Client: The target is a response regulator from Pelagibacterium, possibly just one domain: MPRQYEDPTRECILVAEDEYLIALGLRQAVLDHGARPIGPFAQVDEALAVLDGRQRVDGAILDINIAGRPVFPVARRLEELGVTFVFATGYDHWTIPRGHAGVERFEKPIDPHAVVSGLLAQLRACAPRGAERERPA

The starting nanobody, numbered sequentially along its chain, is: QVQLVESGGGLVQAGGSLRLSCAASGITYSNIFMGWYRQAPGKERELVAGIYIGDGDTYYADSVKGRFTISRDNAKNTVYLQMNSLKPEDTAVYYCAAGYNRYSRYLYWGQGTQVTVSS

Structure prediction before any mutation:
Amino acid sequence: MPRQYEDPTRECILVAEDEYLIALGLRQAVLDHGARPIGPFAQVDEALAVLDGRQRVDGAILDINIAGRPVFPVARRLEELGVTFVFATGYDHWTIPRGHAGVERFEKPIDPHAVVSGLLAQLRACAPRGAERERPA
Amino acid sequence: QVQLVESGGGLVQAGGSLRLSCAASGITYSNIFMGWYRQAPGKERELVAGIYIGDGDTYYADSVKGRFTISRDNAKNTVYLQMNSLKPEDTAVYYCAAGYNRYSRYLYWGQGTQVTVSS
């Protein structure tokens, strides 16, 4: 285990994708950017279980269609937790719910490095807000 | 209701030490990031040190590595920041924060405690 103070800040990135080669490419791109992949998960319920468990998740990459099911329950949970995420998908025209309209979307053909780089840039652009920032009631 | 209770700030001479503590209550999810941010006059608030209560992973800003140590008491959802070898540049209001992770858009904040390091 590396010494705690030298590189303790590796981002933990959840990947929800059911297509094997895309999932593998995303996982490798996360590793290549010095972050830790969580998953990939090929089922919506697996991703949800992680978010409610003890595994840290700092950001997420979501395909909109996971094994024939929409990913939006995962996206909703991520928003409740304040976790930044992006969509990486080949399904162009599922109606994205209004609450996710501002989420960055990467479309096929997927460039895994562009997806990961985009997510990490968003994570690092989130500066702390003033003392009045609180969770929605 | 989420509450963050801070203590330990004060006035200290350069080279001295202080220990801050922060207890969080009312948070309902399993993963908790707790951290210390500081804000000097005219500057943006910056993350100084943080810890994930669940797995114990820590973060330190480069400016404090080797001088500050964050630790946790798992039984109390409490974190401590041991600040050694303090410098005048460390003078700031220090805020405890808590949330799901260090990048969360929904951090809860304490009221802040003044740390003043005199030369």

Consultant: Nothing here is measured in a lab; every structure and outcome is a computational prediction.

Client: The first round mutates the binder with Y59K and Y108W. Y59 in CDR2 touches target T9, and Y108 in CDR3 hydrogen-bonds to target R135. I claim predicted binding improves. Agree?

Consultant: Disagree; it is predicted to bind far worse. No reliable pose emerges, leaving the cause unclear. The starting design remains the baseline, which only an improvement replaces.

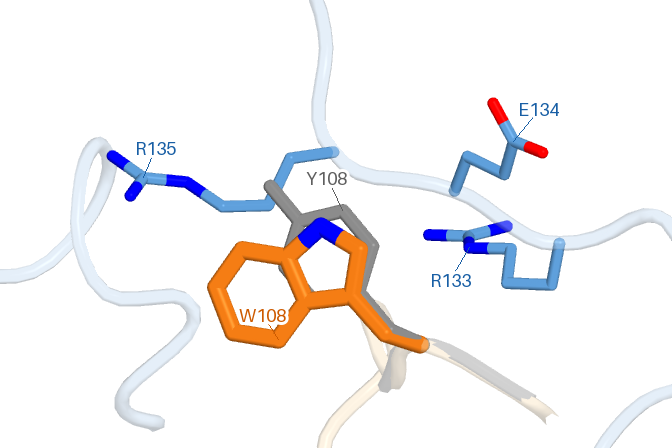
Y108W, overlaid on the baseline pose near target R133, E134 and R135, with old side chains gray, new ones orange and target residues blue. Here and below, any dashes link polar atoms that lie close in one sampled model; the text follows the consensus of the predictions, so the two can differ.

Client: Next come D57K and T58F in CDR2. D57 forms a salt bridge with target R56, while T58 grazes target P8. Is predicted binding worse?

Consultant: No, about the same. K57 pairs with target E6 and touches target P8, so one salt bridge may substitute for another. F58 still hardly makes contact.

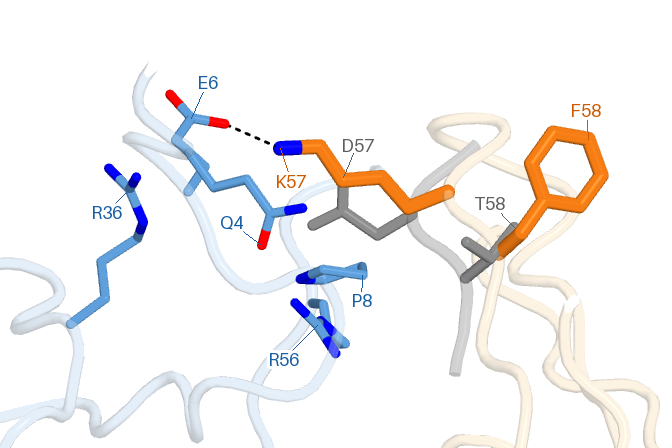
D57K and T58F near target E6, P8 and R56.

Client: Assess Y59H with Y103F. Y59 touches target T9; Y103 in CDR3 lies against target E11, D58 and L123, hydrogen-bonding to E11.

Consultant: It is expected to lose affinity. H59 has no consistent contact, F103 keeps its packing without the hydrogen bond, and binder Y52 loses its bond to target D58. Those polar losses may contribute.

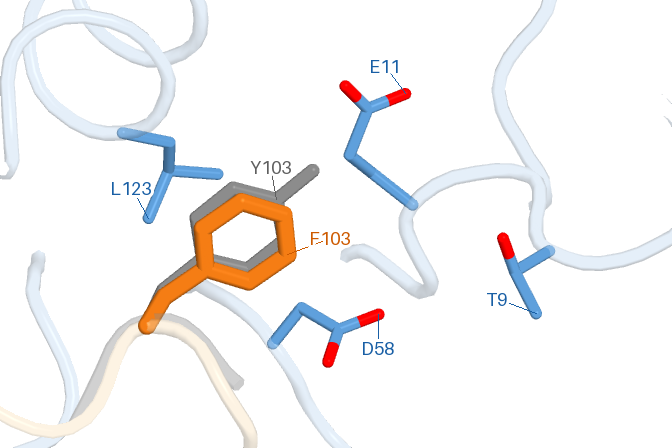
Y103F beside target E11, D58 and L123.

Client: Take S30P, T58D and R102F. S30 in CDR1 hydrogen-bonds to target D52's backbone; T58 and CDR3's R102 only brush target P8 and T9, respectively. I claim better predicted binding.

Consultant: Disagree; the prediction is far worse. Without a dependable pose, no individual mutation can be blamed.

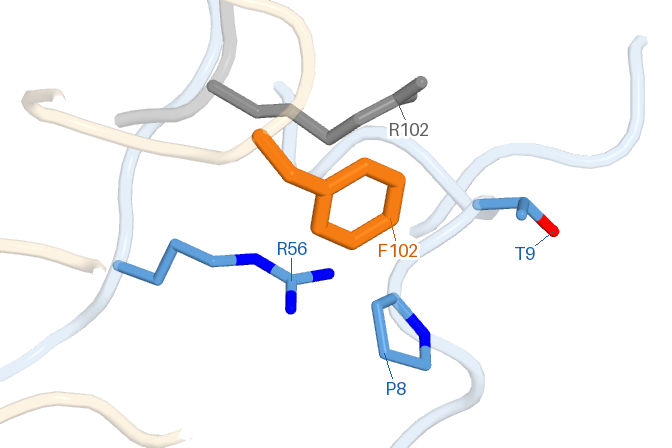
R102F near target P8, T9 and R56.

Client: Is predicted binding worse after D57T, Y59H and Y106G? D57 pairs with target R56, Y59 touches target T9, and CDR3's Y106 rests against target G82 and R135.

Consultant: No, it is about equal. The pose shifts, T57 meets target P8, H59 retains target T9, and G106 makes little contact. Binder Y103 loses its bond to target E11, so neither that bond nor Y106's ring seems indispensable.

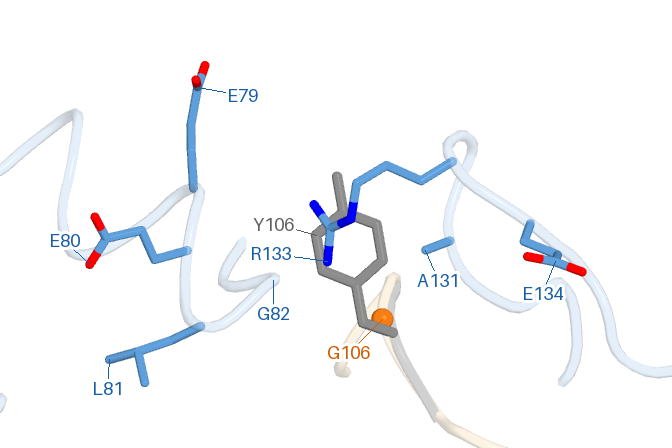
Y106G near target G82 and R133.

Client: Assess S30I with Y100F. S30 bonds to target D52's backbone. Y100 in CDR3 bonds to target L51's backbone and nestles against target V57, L81 and V83.

Consultant: Predicted affinity probably holds. Both hydrogen bonds go, but I30 reaches target R54 and F100 preserves the hydrophobic contacts. The ring likely matters more than its hydroxyl.

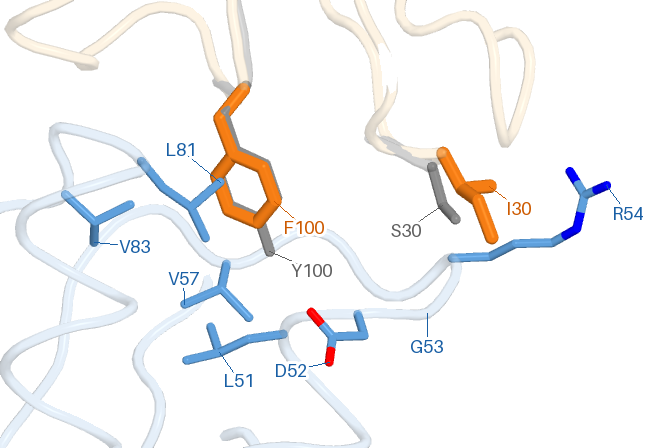
S30I and Y100F among target D52, R54, V57, L81 and V83.

Client: Consider Y52F and T58R. Y52 in CDR2 leans on target R56 and hydrogen-bonds to target D58; T58 skims target P8. I claim the predictions favor this variant.

Consultant: Disagree; modelled binding is worse. F52 retains target R56 but cannot make the hydrogen bond, R58 adds little, and binder Y29 leaves target L81. The missing hydroxyl is a plausible, unisolated cause.

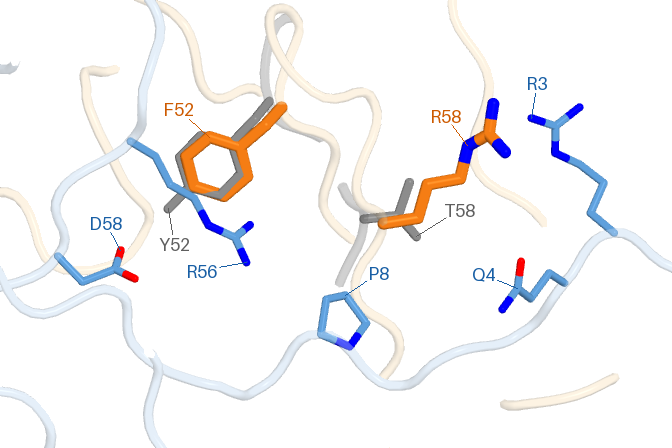
Y52F and T58R near target P8, R56 and D58.

Client: Do Y100M and Y106F weaken predicted binding? Y100 bonds to target L51 and covers target V57, L81 and V83; Y106 contacts target G82 and R135.

Consultant: Yes, greatly. M100 keeps only target L81, and F106 only target G82. Since even glycine is tolerated at 106, I suspect flexible methionine covers the hydrophobic patch poorly.

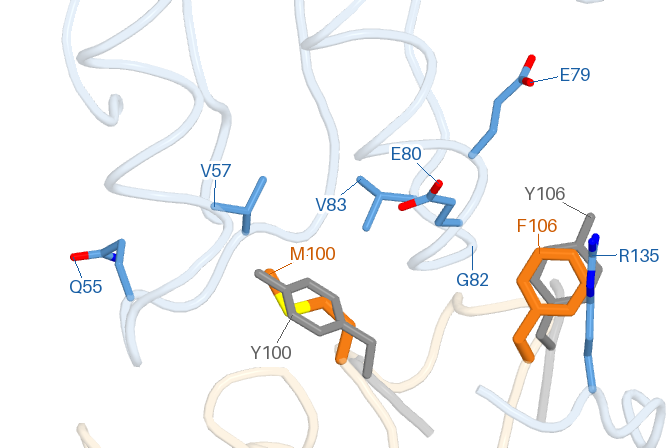
Y100M and Y106F near target V57, G82, V83 and R135.

Client: Assess S30P, G54I and R102F. S30 bonds to target D52's backbone, CDR2's G54 grazes target R54, and R102 grazes target T9.

Consultant: A gain is predicted, making this the baseline. In a shifted pose, P30 meets target G53 and R54, I54 lies along target R54, and F102 covers target A127 and P128. Added nonpolar contact probably helps. S30P and R102F fare badly with T58D in place of G54I, so context matters.

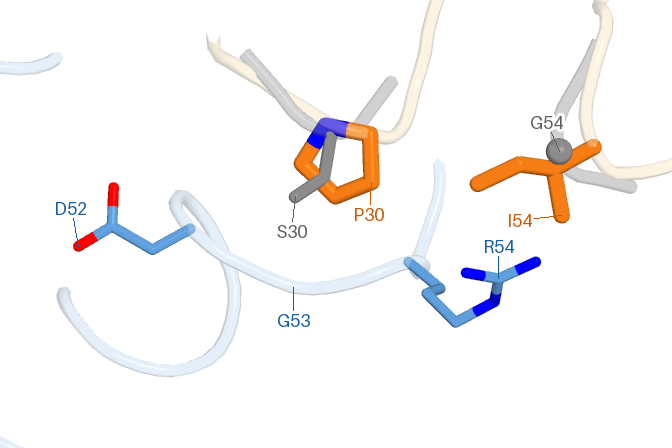
S30P and G54I beside target D52, G53 and R54.

Client: Now take I54F, T58D and F102L. I54 contacts target R54, T58 brushes target P8, and F102 covers target A127 and P128. I claim predicted binding improves.

Consultant: Disagree; it is predicted to weaken. The pose moves, F54 keeps target R54, and binder D58 finds no stable partner. L102 retains only target P128, and binder P30 loses target R54, so reduced packing may be responsible.

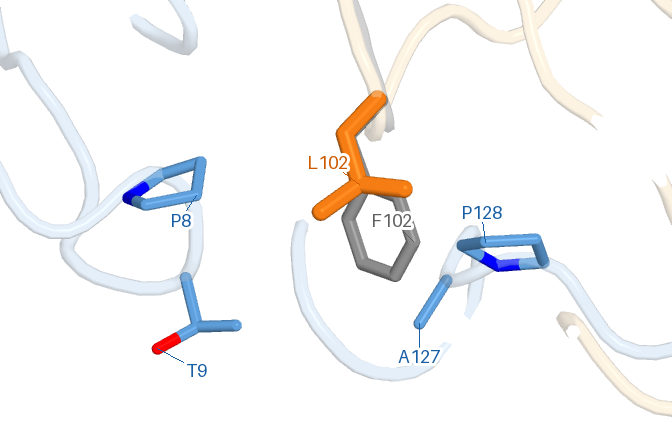
F102L near target A127 and P128.

Client: Is predicted binding worse with I54D and Y100M? I54 lies along target R54, and Y100 covers target V57, L81 and V83.

Consultant: Yes, far worse, with no trustworthy pose. Both variants carrying M100 suffer heavily, again suggesting a need for the ring, though I54D may contribute.

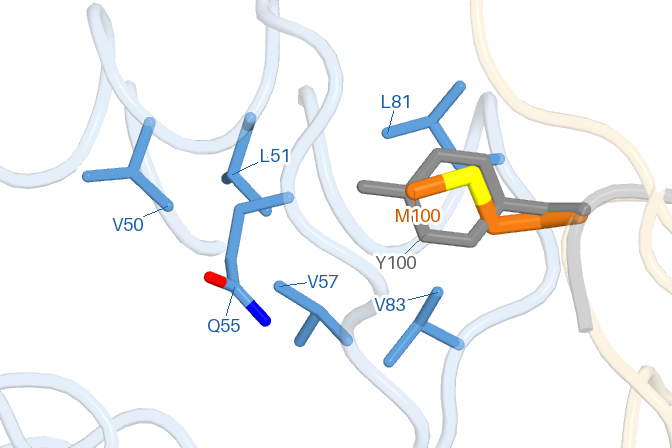
Y100M near target L51, V57, L81 and V83.

Client: Assess D57E and S104N. D57 pairs with target R56, and S104 in CDR3 hydrogen-bonds to target L81's backbone.

Consultant: Affinity is expected to fall. In a shifted pose, E57 bridges target R56 and R133, while N104 keeps the backbone bond and touches target G82. Binder N31 loses a bond to target Q55, but the contacts don't clearly explain the decline.

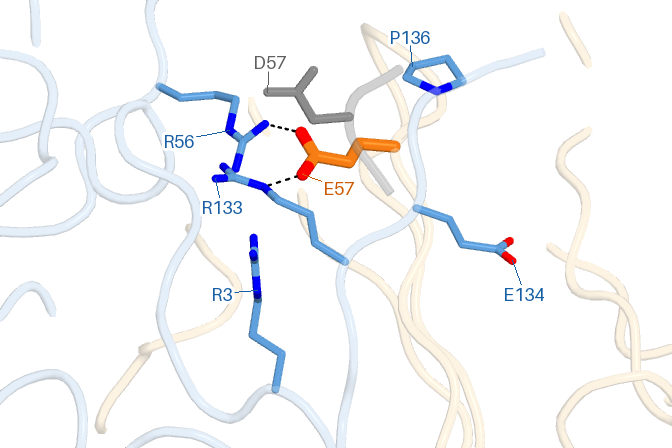
D57E near target R56 and R133.

Client: What about Y52N and S104L? Y52 contacts target R56 and D58, and S104 bonds to target L81. I claim stronger predicted binding.

Consultant: Disagree; it is computed to bind far worse, and no convincing pose forms. Asparagine lacks tyrosine's reach and leucine lacks serine's hydroxyl; either could matter.

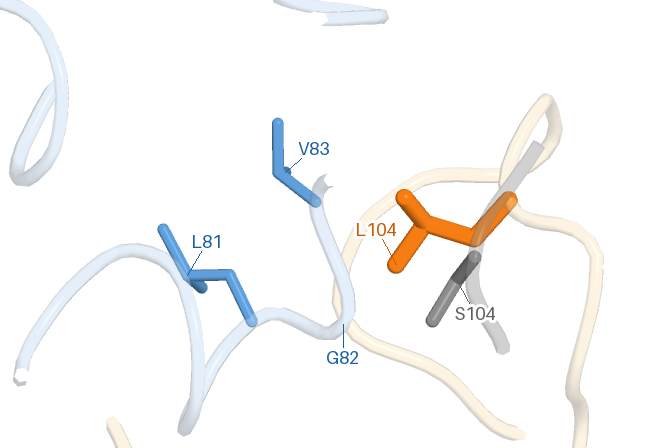
S104L beside target L81, G82 and V83.

Client: Do T58D and Y106K make predicted binding worse? T58 skims target P8, and Y106 rests on target G82.

Consultant: No, it improves, and this becomes the baseline. The pose shifts, binder D58 bonds backbone to backbone with target E134, and binder Y59 meets target R133. K106 keeps target G82 and bonds to target E79's backbone. Lysine plausibly suits that acidic neighborhood, though neither mutation is isolated.

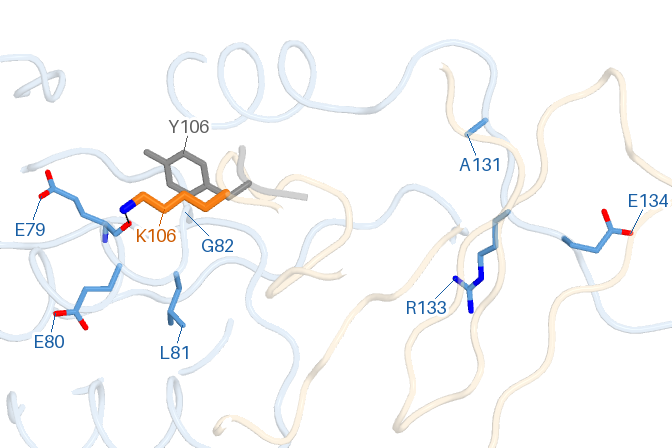
Y106K near target E79, E80 and G82.

Client: Assess Y29F, D58T and K106R. Y29 in CDR1 touches target L81, binder D58 bonds to target E134, and K106 bonds to target E79.

Consultant: Neither gain nor loss is predicted. F29 keeps target L81, T58 keeps the backbone bond, and R106 bonds to target E80's backbone instead. Aspartate itself therefore seems unnecessary at binder position 58.

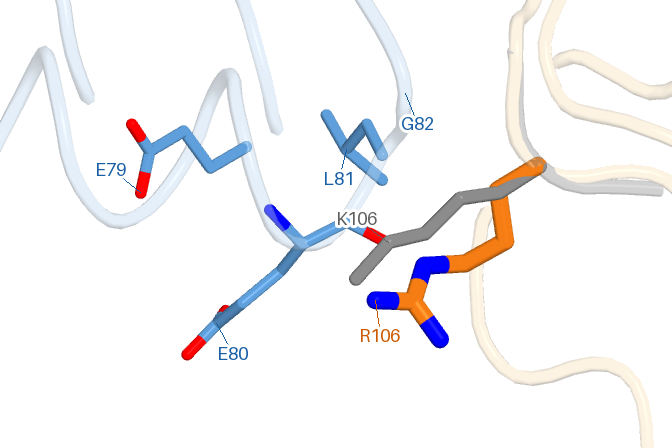
K106R near target E79 and E80.

Client: Consider I32V in CDR1 and L107P in CDR3. Neither original residue consistently touches the target. I claim better predicted binding.

Consultant: Agree; it is predicted to bind better and becomes the baseline. Neither replacement makes lasting contact, but binder E44 gains a salt bridge with target R129, and binder Y100 now also packs against target L51. The effect may be indirect, through loop shape.

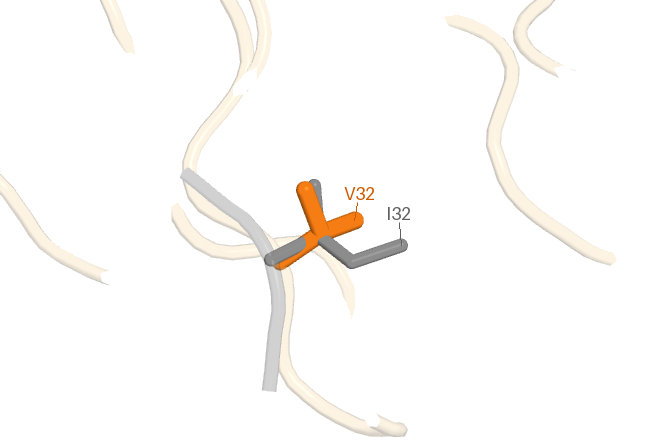
I32V, with no target residue close enough to draw.

Client: Is predicted binding worse after Y59N and S104G? Y59 lies against target R133, and S104 bonds to target L81's backbone.

Consultant: Yes, far worse. The pose shifts, N59 only grazes target Q4, G104 loses contact, and binder E44's salt bridge disappears. Losing the ring, the serine or both may unseat the binder.

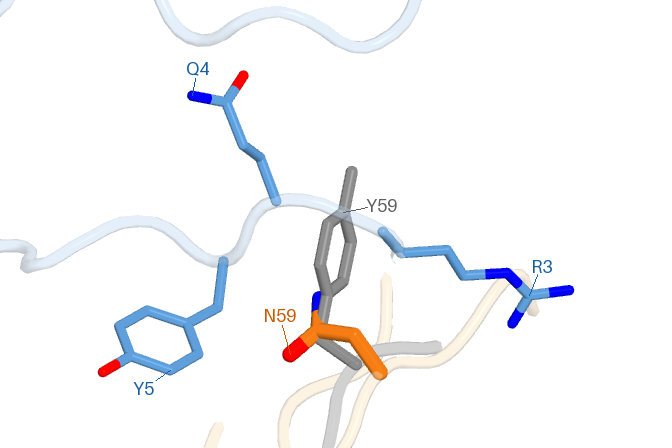
Y59N near target R3, Q4 and Y5, with the old binder overlaid on the new pose.

Client: Assess D57N and Y59H. D57 pairs with target R56, and Y59 lies against target R133.

Consultant: Predicted affinity holds, so the baseline stays. N57 trades the salt bridge for contact with target P8. H59 retains target R133, suggesting that a smaller ring suffices.

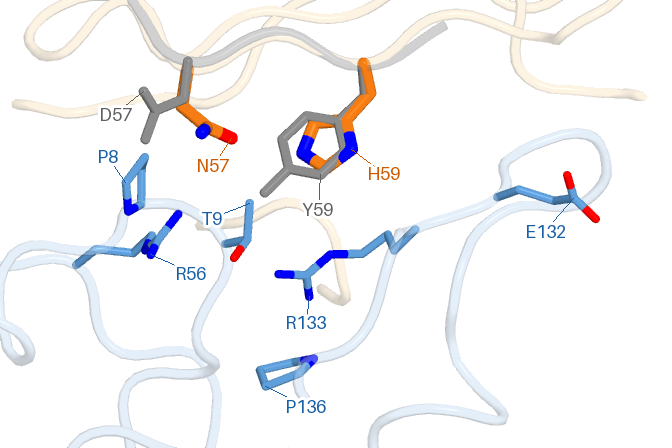
D57N and Y59H near target P8, R56 and R133.

Client: Which design is best overall?

Consultant: The one carrying S30P, I32V, G54I, T58D, R102F, Y106K and L107P, predicted to bind far better than the start: QVQLVESGGGLVQAGGSLRLSCAASGITYPNVFMGWYRQAPGKERELVAGIYIIDGDDYYADSVKGRFTISRDNAKNTVYLQMNSLKPEDTAVYYCAAGYNFYSRKPYWGQGTQVTVSS

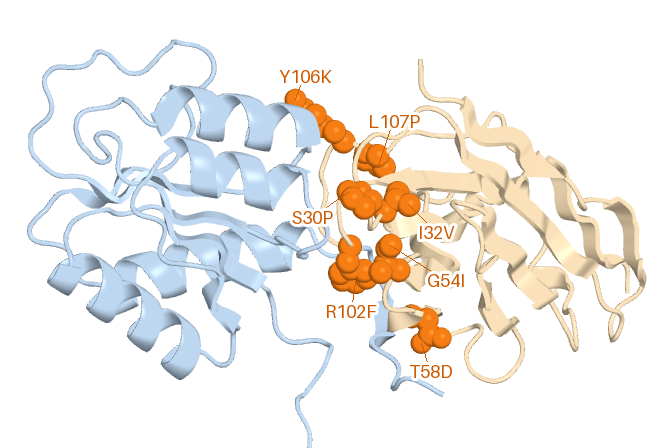
The final complex, with the target pale blue, the binder pale orange and mutated side chains as orange spheres.

Client: What does this target want from a binder?

Consultant: In CDR3, the predictions favor an aromatic ring at 100 against target L51, V57, L81 and V83, phenylalanine at 102 over target A127 and P128, and tyrosine at 103. They favor serine at 104 for target L81's backbone, and lysine or arginine at 106 near target E79 and E80.

Elsewhere, they favor nonpolar side chains at binder positions 30 and 54 against target R54, tyrosine at 52 beside target R56, and a ring at 59 against target R133. Binder position 58 contributes through its backbone, 57 tolerates several side chains, and V32 with P107 may help indirectly.

They discourage methionine at 100, replacing Y52 or S104, and lysine or asparagine at 59. These mutations all come in combinations, so their individual effects remain inferences.